Interviewer: The target is bacterial 3-dehydroquinate dehydratase: MKVMIINGPNMNMLGDREHSIYGSMKYQDLIYALHNYAKGYGISLHCVQSNSEGKLVDYIQECFYKKYDGLIINPAAYSHTSIAILDALTILTCLKIEVHISNIQQREGFRNQSLTSLAADHMIMGHGVNGYFEALDFLYLKLQKK

The starting minibinder is: MTETEIKIAELKKLRKFVQKEFNKLFKVKRKEILKKDKKGEHDEELLEAMGDALMDHAMIQRKINNRIDELKAQQ

Designer: All structures and outcomes here are computed predictions, not laboratory measurements.

Interviewer: What does His57Tyr + Met59Ala + Gln61Met do in the binder's second helix?

Designer: Predicted binding is far weaker, and the variant cannot be placed reliably. Originally, binder His57 and Gln61 rest against target Tyr32, while Met59 covers target Gly23, Ser24, Met25 and Asp29. Alanine may leave that patch bare, or tyrosine may crowd its neighbours, but the effects cannot be separated.

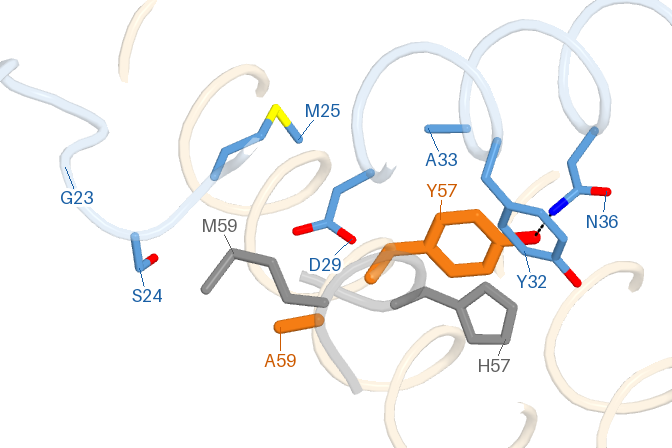
Met59Ala and His57Tyr near target Met25, Asp29 and Tyr32, with old side chains gray, new ones orange and target residues blue. Only one of the repeated predictions is pictured each time, with dashes for its possible hydrogen bonds; a bond that most other predictions lack is treated as absent in the text.

Interviewer: How about Leu34Val + Asp37Arg, in the first helix?

Designer: Predicted affinity is about the same, so the starting design stays. Binder Asp37 sits near target Asp137, a like charge, and arginine turns that into a salt bridge. Meanwhile, the shorter valine keeps target Tyr41 and Tyr140 but loses Leu141. A gain and a loss may cancel.

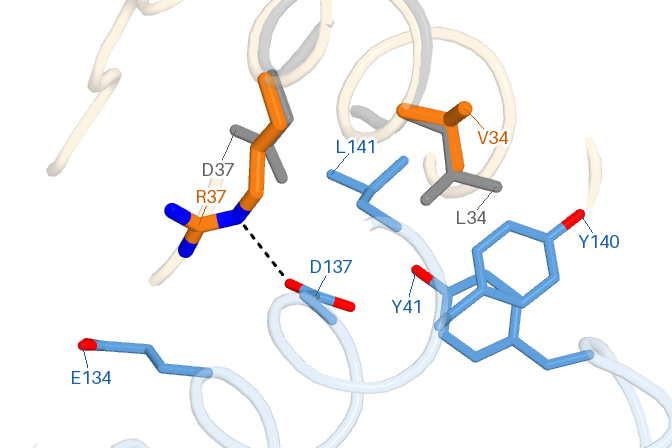
Asp37Arg and Leu34Val beside target Tyr41, Asp137, Tyr140 and Leu141.

Interviewer: And Asp37Ile + Glu48Arg + Arg62Glu?

Designer: Computed binding goes down sharply, with no dependable binding arrangement. Binder Arg62 normally forms a salt bridge with target Asp29 and a hydrogen bond to the backbone of target Ser24. Glutamate would face that aspartate with a like charge, a plausible cause, although the other two mutations could contribute.

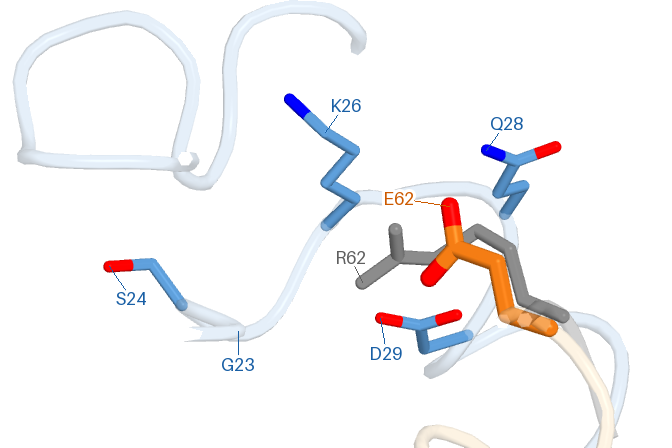
Arg62Glu laid onto the earlier design's pose, near target Ser24, Lys26 and Asp29.

Interviewer: What happens with Ile33Lys + Ala58Glu?

Designer: The pair is predicted to impair binding severely, leaving the binder's position uncertain. Binder Ile33 only grazes target Asp137, whereas Ala58 nestles against target Asp29 and Tyr32. I suspect glutamate is both too large and unfavorably charged for that spot.

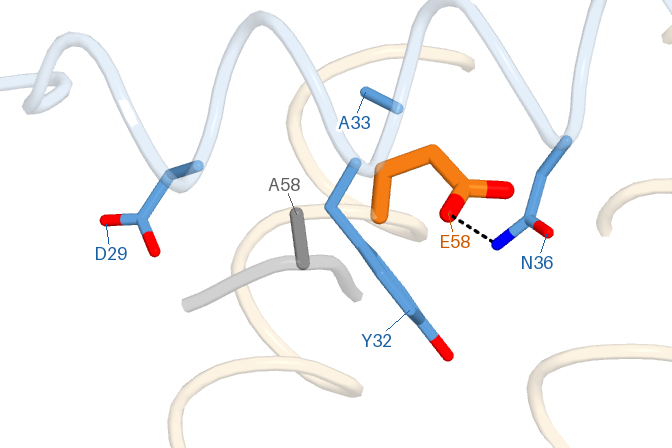
Ala58Glu beside target Asp29 and Tyr32.

Interviewer: What about Gln19Asn + His57Lys + Ala58Ser?

Designer: Predicted affinity is much lower, again without a trustworthy pose. In the starting design, binder Gln19 hydrogen-bonds to target Tyr32 and Asn36, and binder His57 and Ala58 touch that same tyrosine. Changing three of its neighbours at once may disrupt the fit around the ring.

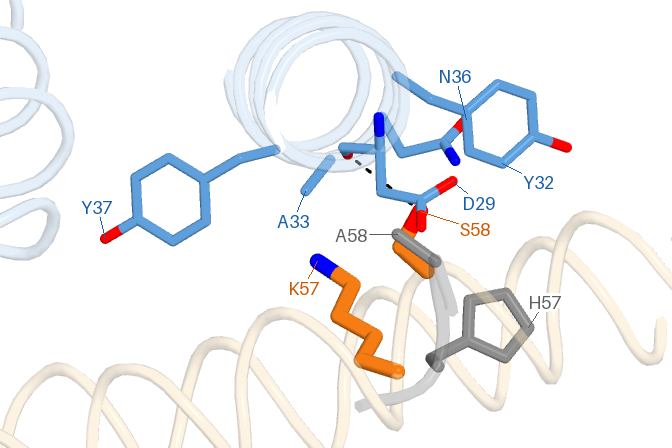
Ala58Ser and His57Lys near target Asp29, Tyr32 and Asn36.

Interviewer: How does Leu34Ile + Asp37Met fare?

Designer: Predicted binding is far stronger, making this the best design so far, and both mutations carry forward. Binder Ile34 keeps target Tyr41 and Tyr140. Methionine removes the like charge beside target Asp137 and lies across Asp137, Phe138 and Leu141, while binder Arg30 gains contact with target Tyr37. A flexible, nonpolar chain seems to suit this largely hydrophobic patch, though neither mutation is tested alone.

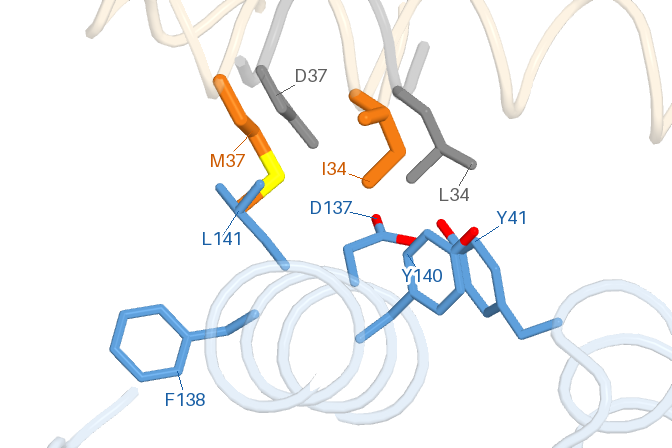
Leu34Ile and Asp37Met with target Tyr41, Asp137, Phe138, Tyr140 and Leu141.

Interviewer: On that background, what does Gln19Leu + Leu54Trp + Met55Phe do?

Designer: Computed binding goes down steeply, and no reliable complex emerges. Binder Leu54 normally meets target Tyr37 and Phe133, and Met55 fits among target Met25, Asp29, Leu30, Val129 and Phe133. Rigid aromatic rings may overfill this area. Leucine also cannot form the side-chain hydrogen bonds of binder Gln19.

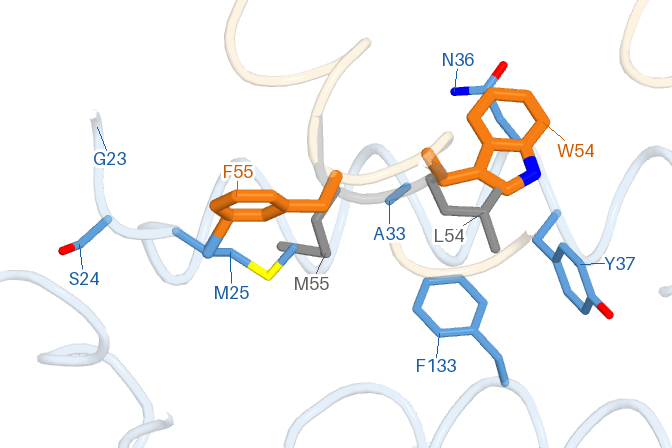
Met55Phe and Leu54Trp near target Met25, Tyr37 and Phe133.

Interviewer: What comes of Ile33Glu + Gly51His + Met59Trp?

Designer: Predicted binding is much weaker. Binder Glu33 replaces a nonpolar contact with a like charge near target Asp137. His51 presses against target Asn130 and Phe133, which glycine hardly reached, and Trp59 keeps target Met25 but loses Asp29. Binder Met55 also loses target Val129, so added bulk may be shifting the helix.

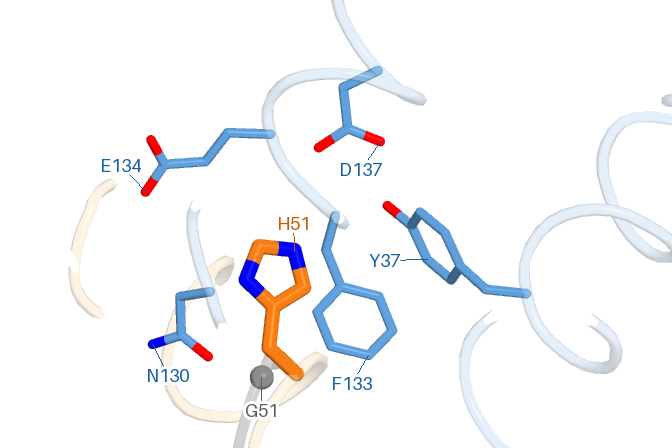
Gly51His beside target Asn130 and Phe133.

Interviewer: And Gln61Met by itself?

Designer: It is predicted to improve binding and joins the best design so far. Both side chains lie against target Tyr32, so the contacts alone don't explain the gain, though methionine may suit an aromatic face better than a polar amide does. This suggests that the first round's loss owed more to the accompanying mutations.

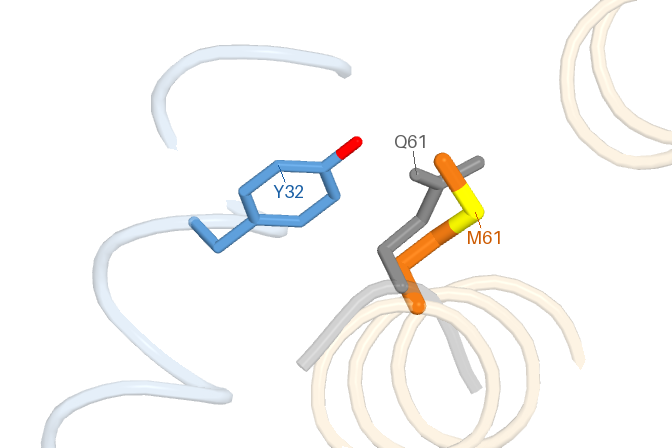
Gln61Met beside target Tyr32.

Interviewer: Where does Gln19Asp + Met50Arg + Lys63Ile lead?

Designer: Predicted affinity is higher, and all three carry forward. Binder Met50 simply touched target Tyr37, whereas arginine also hydrogen-bonds to it, rests against target Phe133 and forms a salt bridge with target Asp137. Binder Asp19 gives up the hydrogen bond to target Tyr32, while binder Asn23 gains one to target Asn36. Binder position 63 makes no lasting contact either way. Arginine looks the likeliest contributor, but it is not isolated.

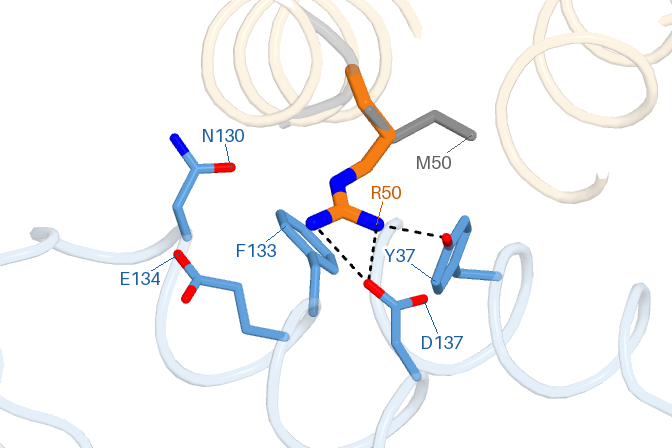
Met50Arg with target Tyr37, Phe133 and Asp137.

Interviewer: What is the effect of Asn23Trp + Ile33Tyr?

Designer: Computed binding goes down. Tryptophan still touches target Asn36 but loses the hydrogen bond, while tyrosine adds one to target Asp137. Binder Phe26 and Arg30 gain interactions with target Tyr37, but contacts with target Tyr32, Phe138 and Tyr140 are lost elsewhere. The larger rings may seat the binder less favorably.

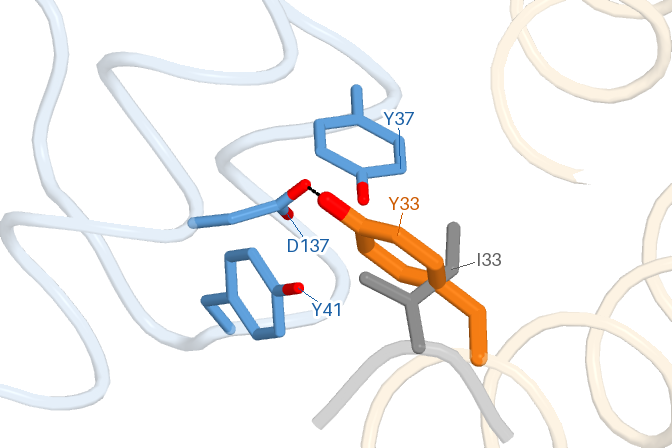
Ile33Tyr near target Tyr37, Tyr41 and Asp137.

Interviewer: How about Glu48Gln, in the second helix?

Designer: Predicted binding is essentially unchanged, and the mutation is not kept. Glutamate only brushes target Asn130, whereas glutamine hydrogen-bonds to it, but binder Met37 loses target Phe138. The new bond may be worth little because water competes for the same groups.

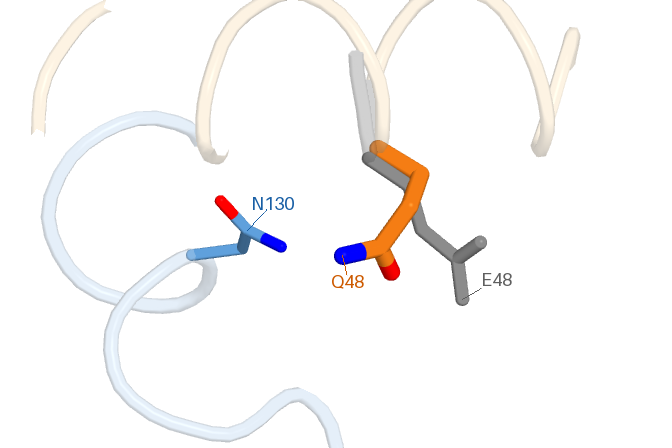
Glu48Gln beside target Asn130.

Interviewer: And Ile33Asn + Met37Arg?

Designer: Predicted affinity is lower. Both new residues engage target Asp137, asparagine through a hydrogen bond and arginine through a salt bridge. However, binder position 37 loses target Phe138, and binder Leu47 loses target Glu134. As in the second round, a variant with arginine here brings no net gain, suggesting that nonpolar coverage matters more at this position than charge pairing.

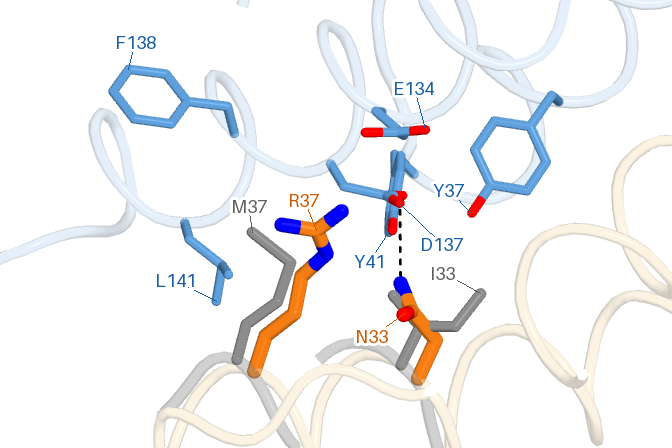
Met37Arg and Ile33Asn near target Asp137, Phe138 and Leu141.

Interviewer: What does Arg30Trp + Leu54Ala give?

Designer: This pair is predicted to impair binding. Binder Arg30 lies along target Tyr37, Gly40 and Tyr41, hydrogen-bonding to the glycine's backbone. Tryptophan instead bonds to target Tyr41 and touches Tyr140. Alanine keeps target Phe133 but no longer reaches Tyr37, and binder Ile33 loses target Asp137. Both mutated positions thus let go of target Tyr37, which may explain the loss.

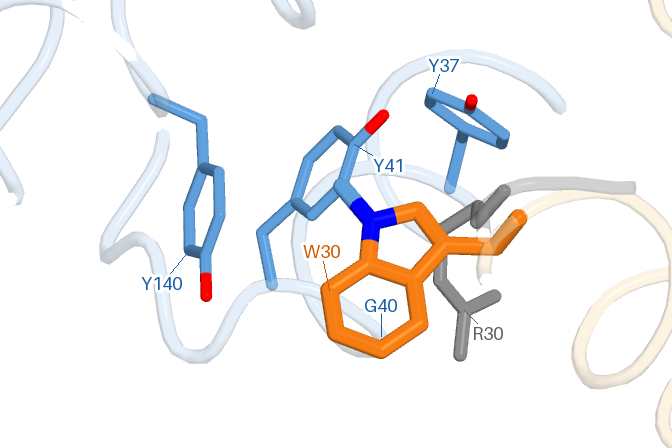
Arg30Trp with target Tyr37, Gly40, Tyr41 and Tyr140.

Interviewer: What about Arg30Leu + Arg50Trp + His57Val?

Designer: Predicted binding is far weaker, and the binder finds no convincing placement. Replacing both arginines would remove their links to the target's Gly40 backbone, Tyr37 and Asp137, and valine may cover target Tyr32 less well than histidine. Any of these could matter.

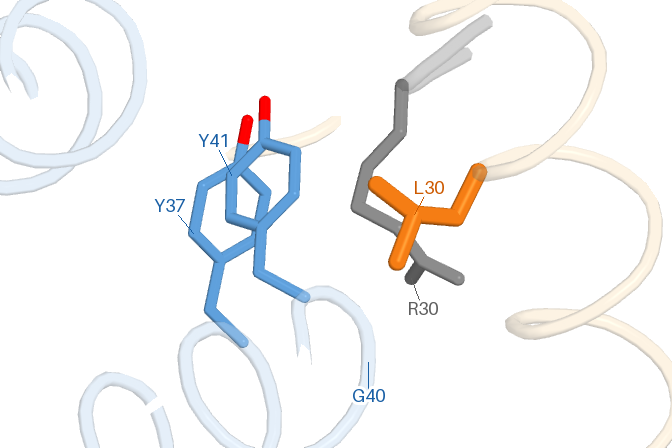
Arg30Leu near target Tyr37, Gly40 and Tyr41.

Interviewer: How does Leu54Pro + Arg62Phe turn out?

Designer: Computed binding goes down a long way. Proline still touches target Tyr37 and Phe133, but it lacks a backbone amide hydrogen and may distort the second helix. Phenylalanine reaches target Tyr32 but gives up the salt bridge to target Asp29 and the hydrogen bond to Ser24. Elsewhere, binder Arg50 loses its hydrogen bond to target Tyr37, and binder Asp43 approaches the like charge of target Glu134.

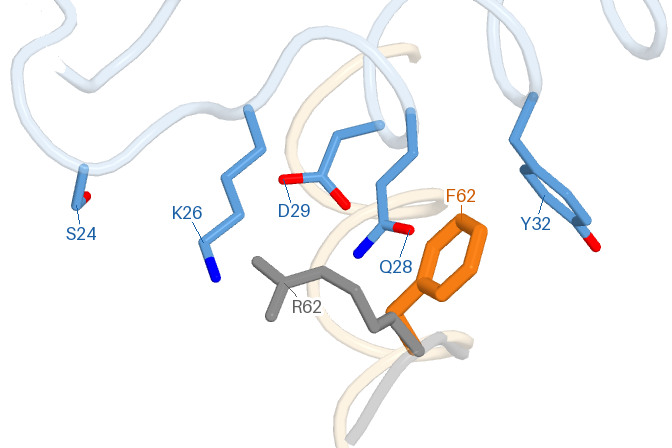
Arg62Phe with target Ser24, Gln28, Asp29 and Tyr32.

Interviewer: And Leu54Trp + Met55Phe as a pair?

Designer: Predicted affinity is much lower. Tryptophan adds target Asn36 to leucine's contacts, and phenylalanine trades target Asp29 for Ala33. Other contacts appear too, but binder Asn23 and Arg30 lose their hydrogen bonds to target Asn36 and Gly40, and binder Ile33 leaves target Asp137. Extra bulk on the second helix seems to displace the first, consistent with the earlier round containing this pair.

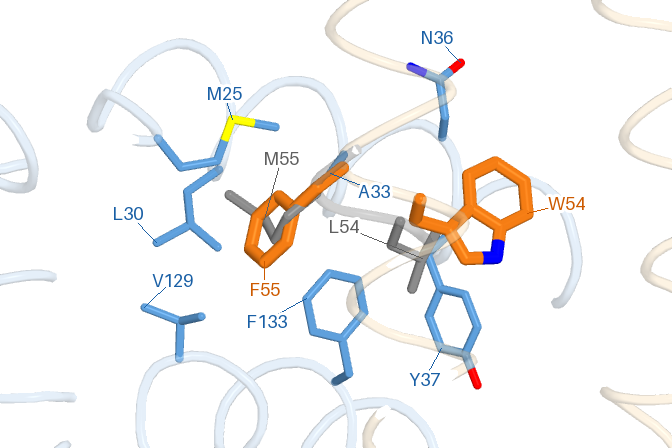
Met55Phe and Leu54Trp among target Met25, Ala33, Asn36, Tyr37 and Phe133.

Interviewer: Which design ranks highest overall?

Designer: The one carrying Gln19Asp + Leu34Ile + Asp37Met + Met50Arg + Gln61Met + Lys63Ile, whose predicted binding is far stronger than the starting design's. Its sequence is: MTETEIKIAELKKLRKFVDKEFNKLFKVKRKEIIKKMKKGEHDEELLEARGDALMDHAMIMRIINNRIDELKAQQ

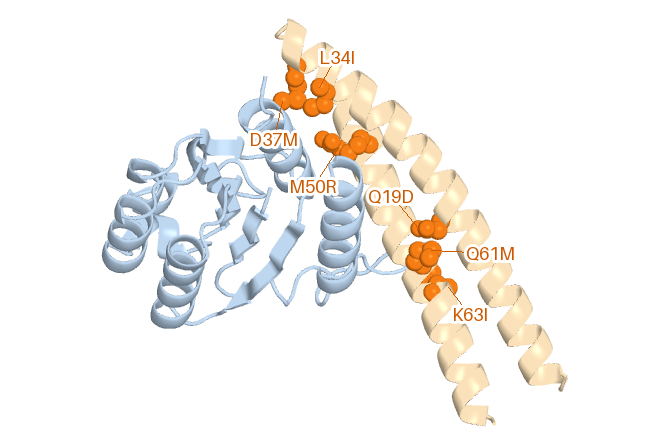
The whole final complex, with the target pale blue, the binder pale orange and side chains that differ from the start as orange spheres.

Interviewer: What does this target want from a binder?

Designer: The predictions favor a nonpolar core of moderate size, with binder Leu54 and Met55 against target Tyr37, Phe133 and their neighbours, and small residues at binder positions 51 and 58. They favor methionine at binder position 61, beside His57 on target Tyr32, which is the only gain traced to a single mutation. On the first helix, they prefer nonpolar Ile33, Ile34 and Met37 over the target patch around Tyr41, Asp137 and Leu141.

Around that core, the predictions favor three binder arginines: Arg30 at the target's Gly40 backbone, Arg50 at target Tyr37 and Asp137, and Arg62 at target Ser24 and Asp29. Binder Asn23 adds a hydrogen bond to target Asn36. Although most mutations come in groups, the predictions argue against acidic side chains facing target Asp29 or Asp137, large rings in the core, proline within the helix, and trading a good nonpolar fit for an extra polar bond.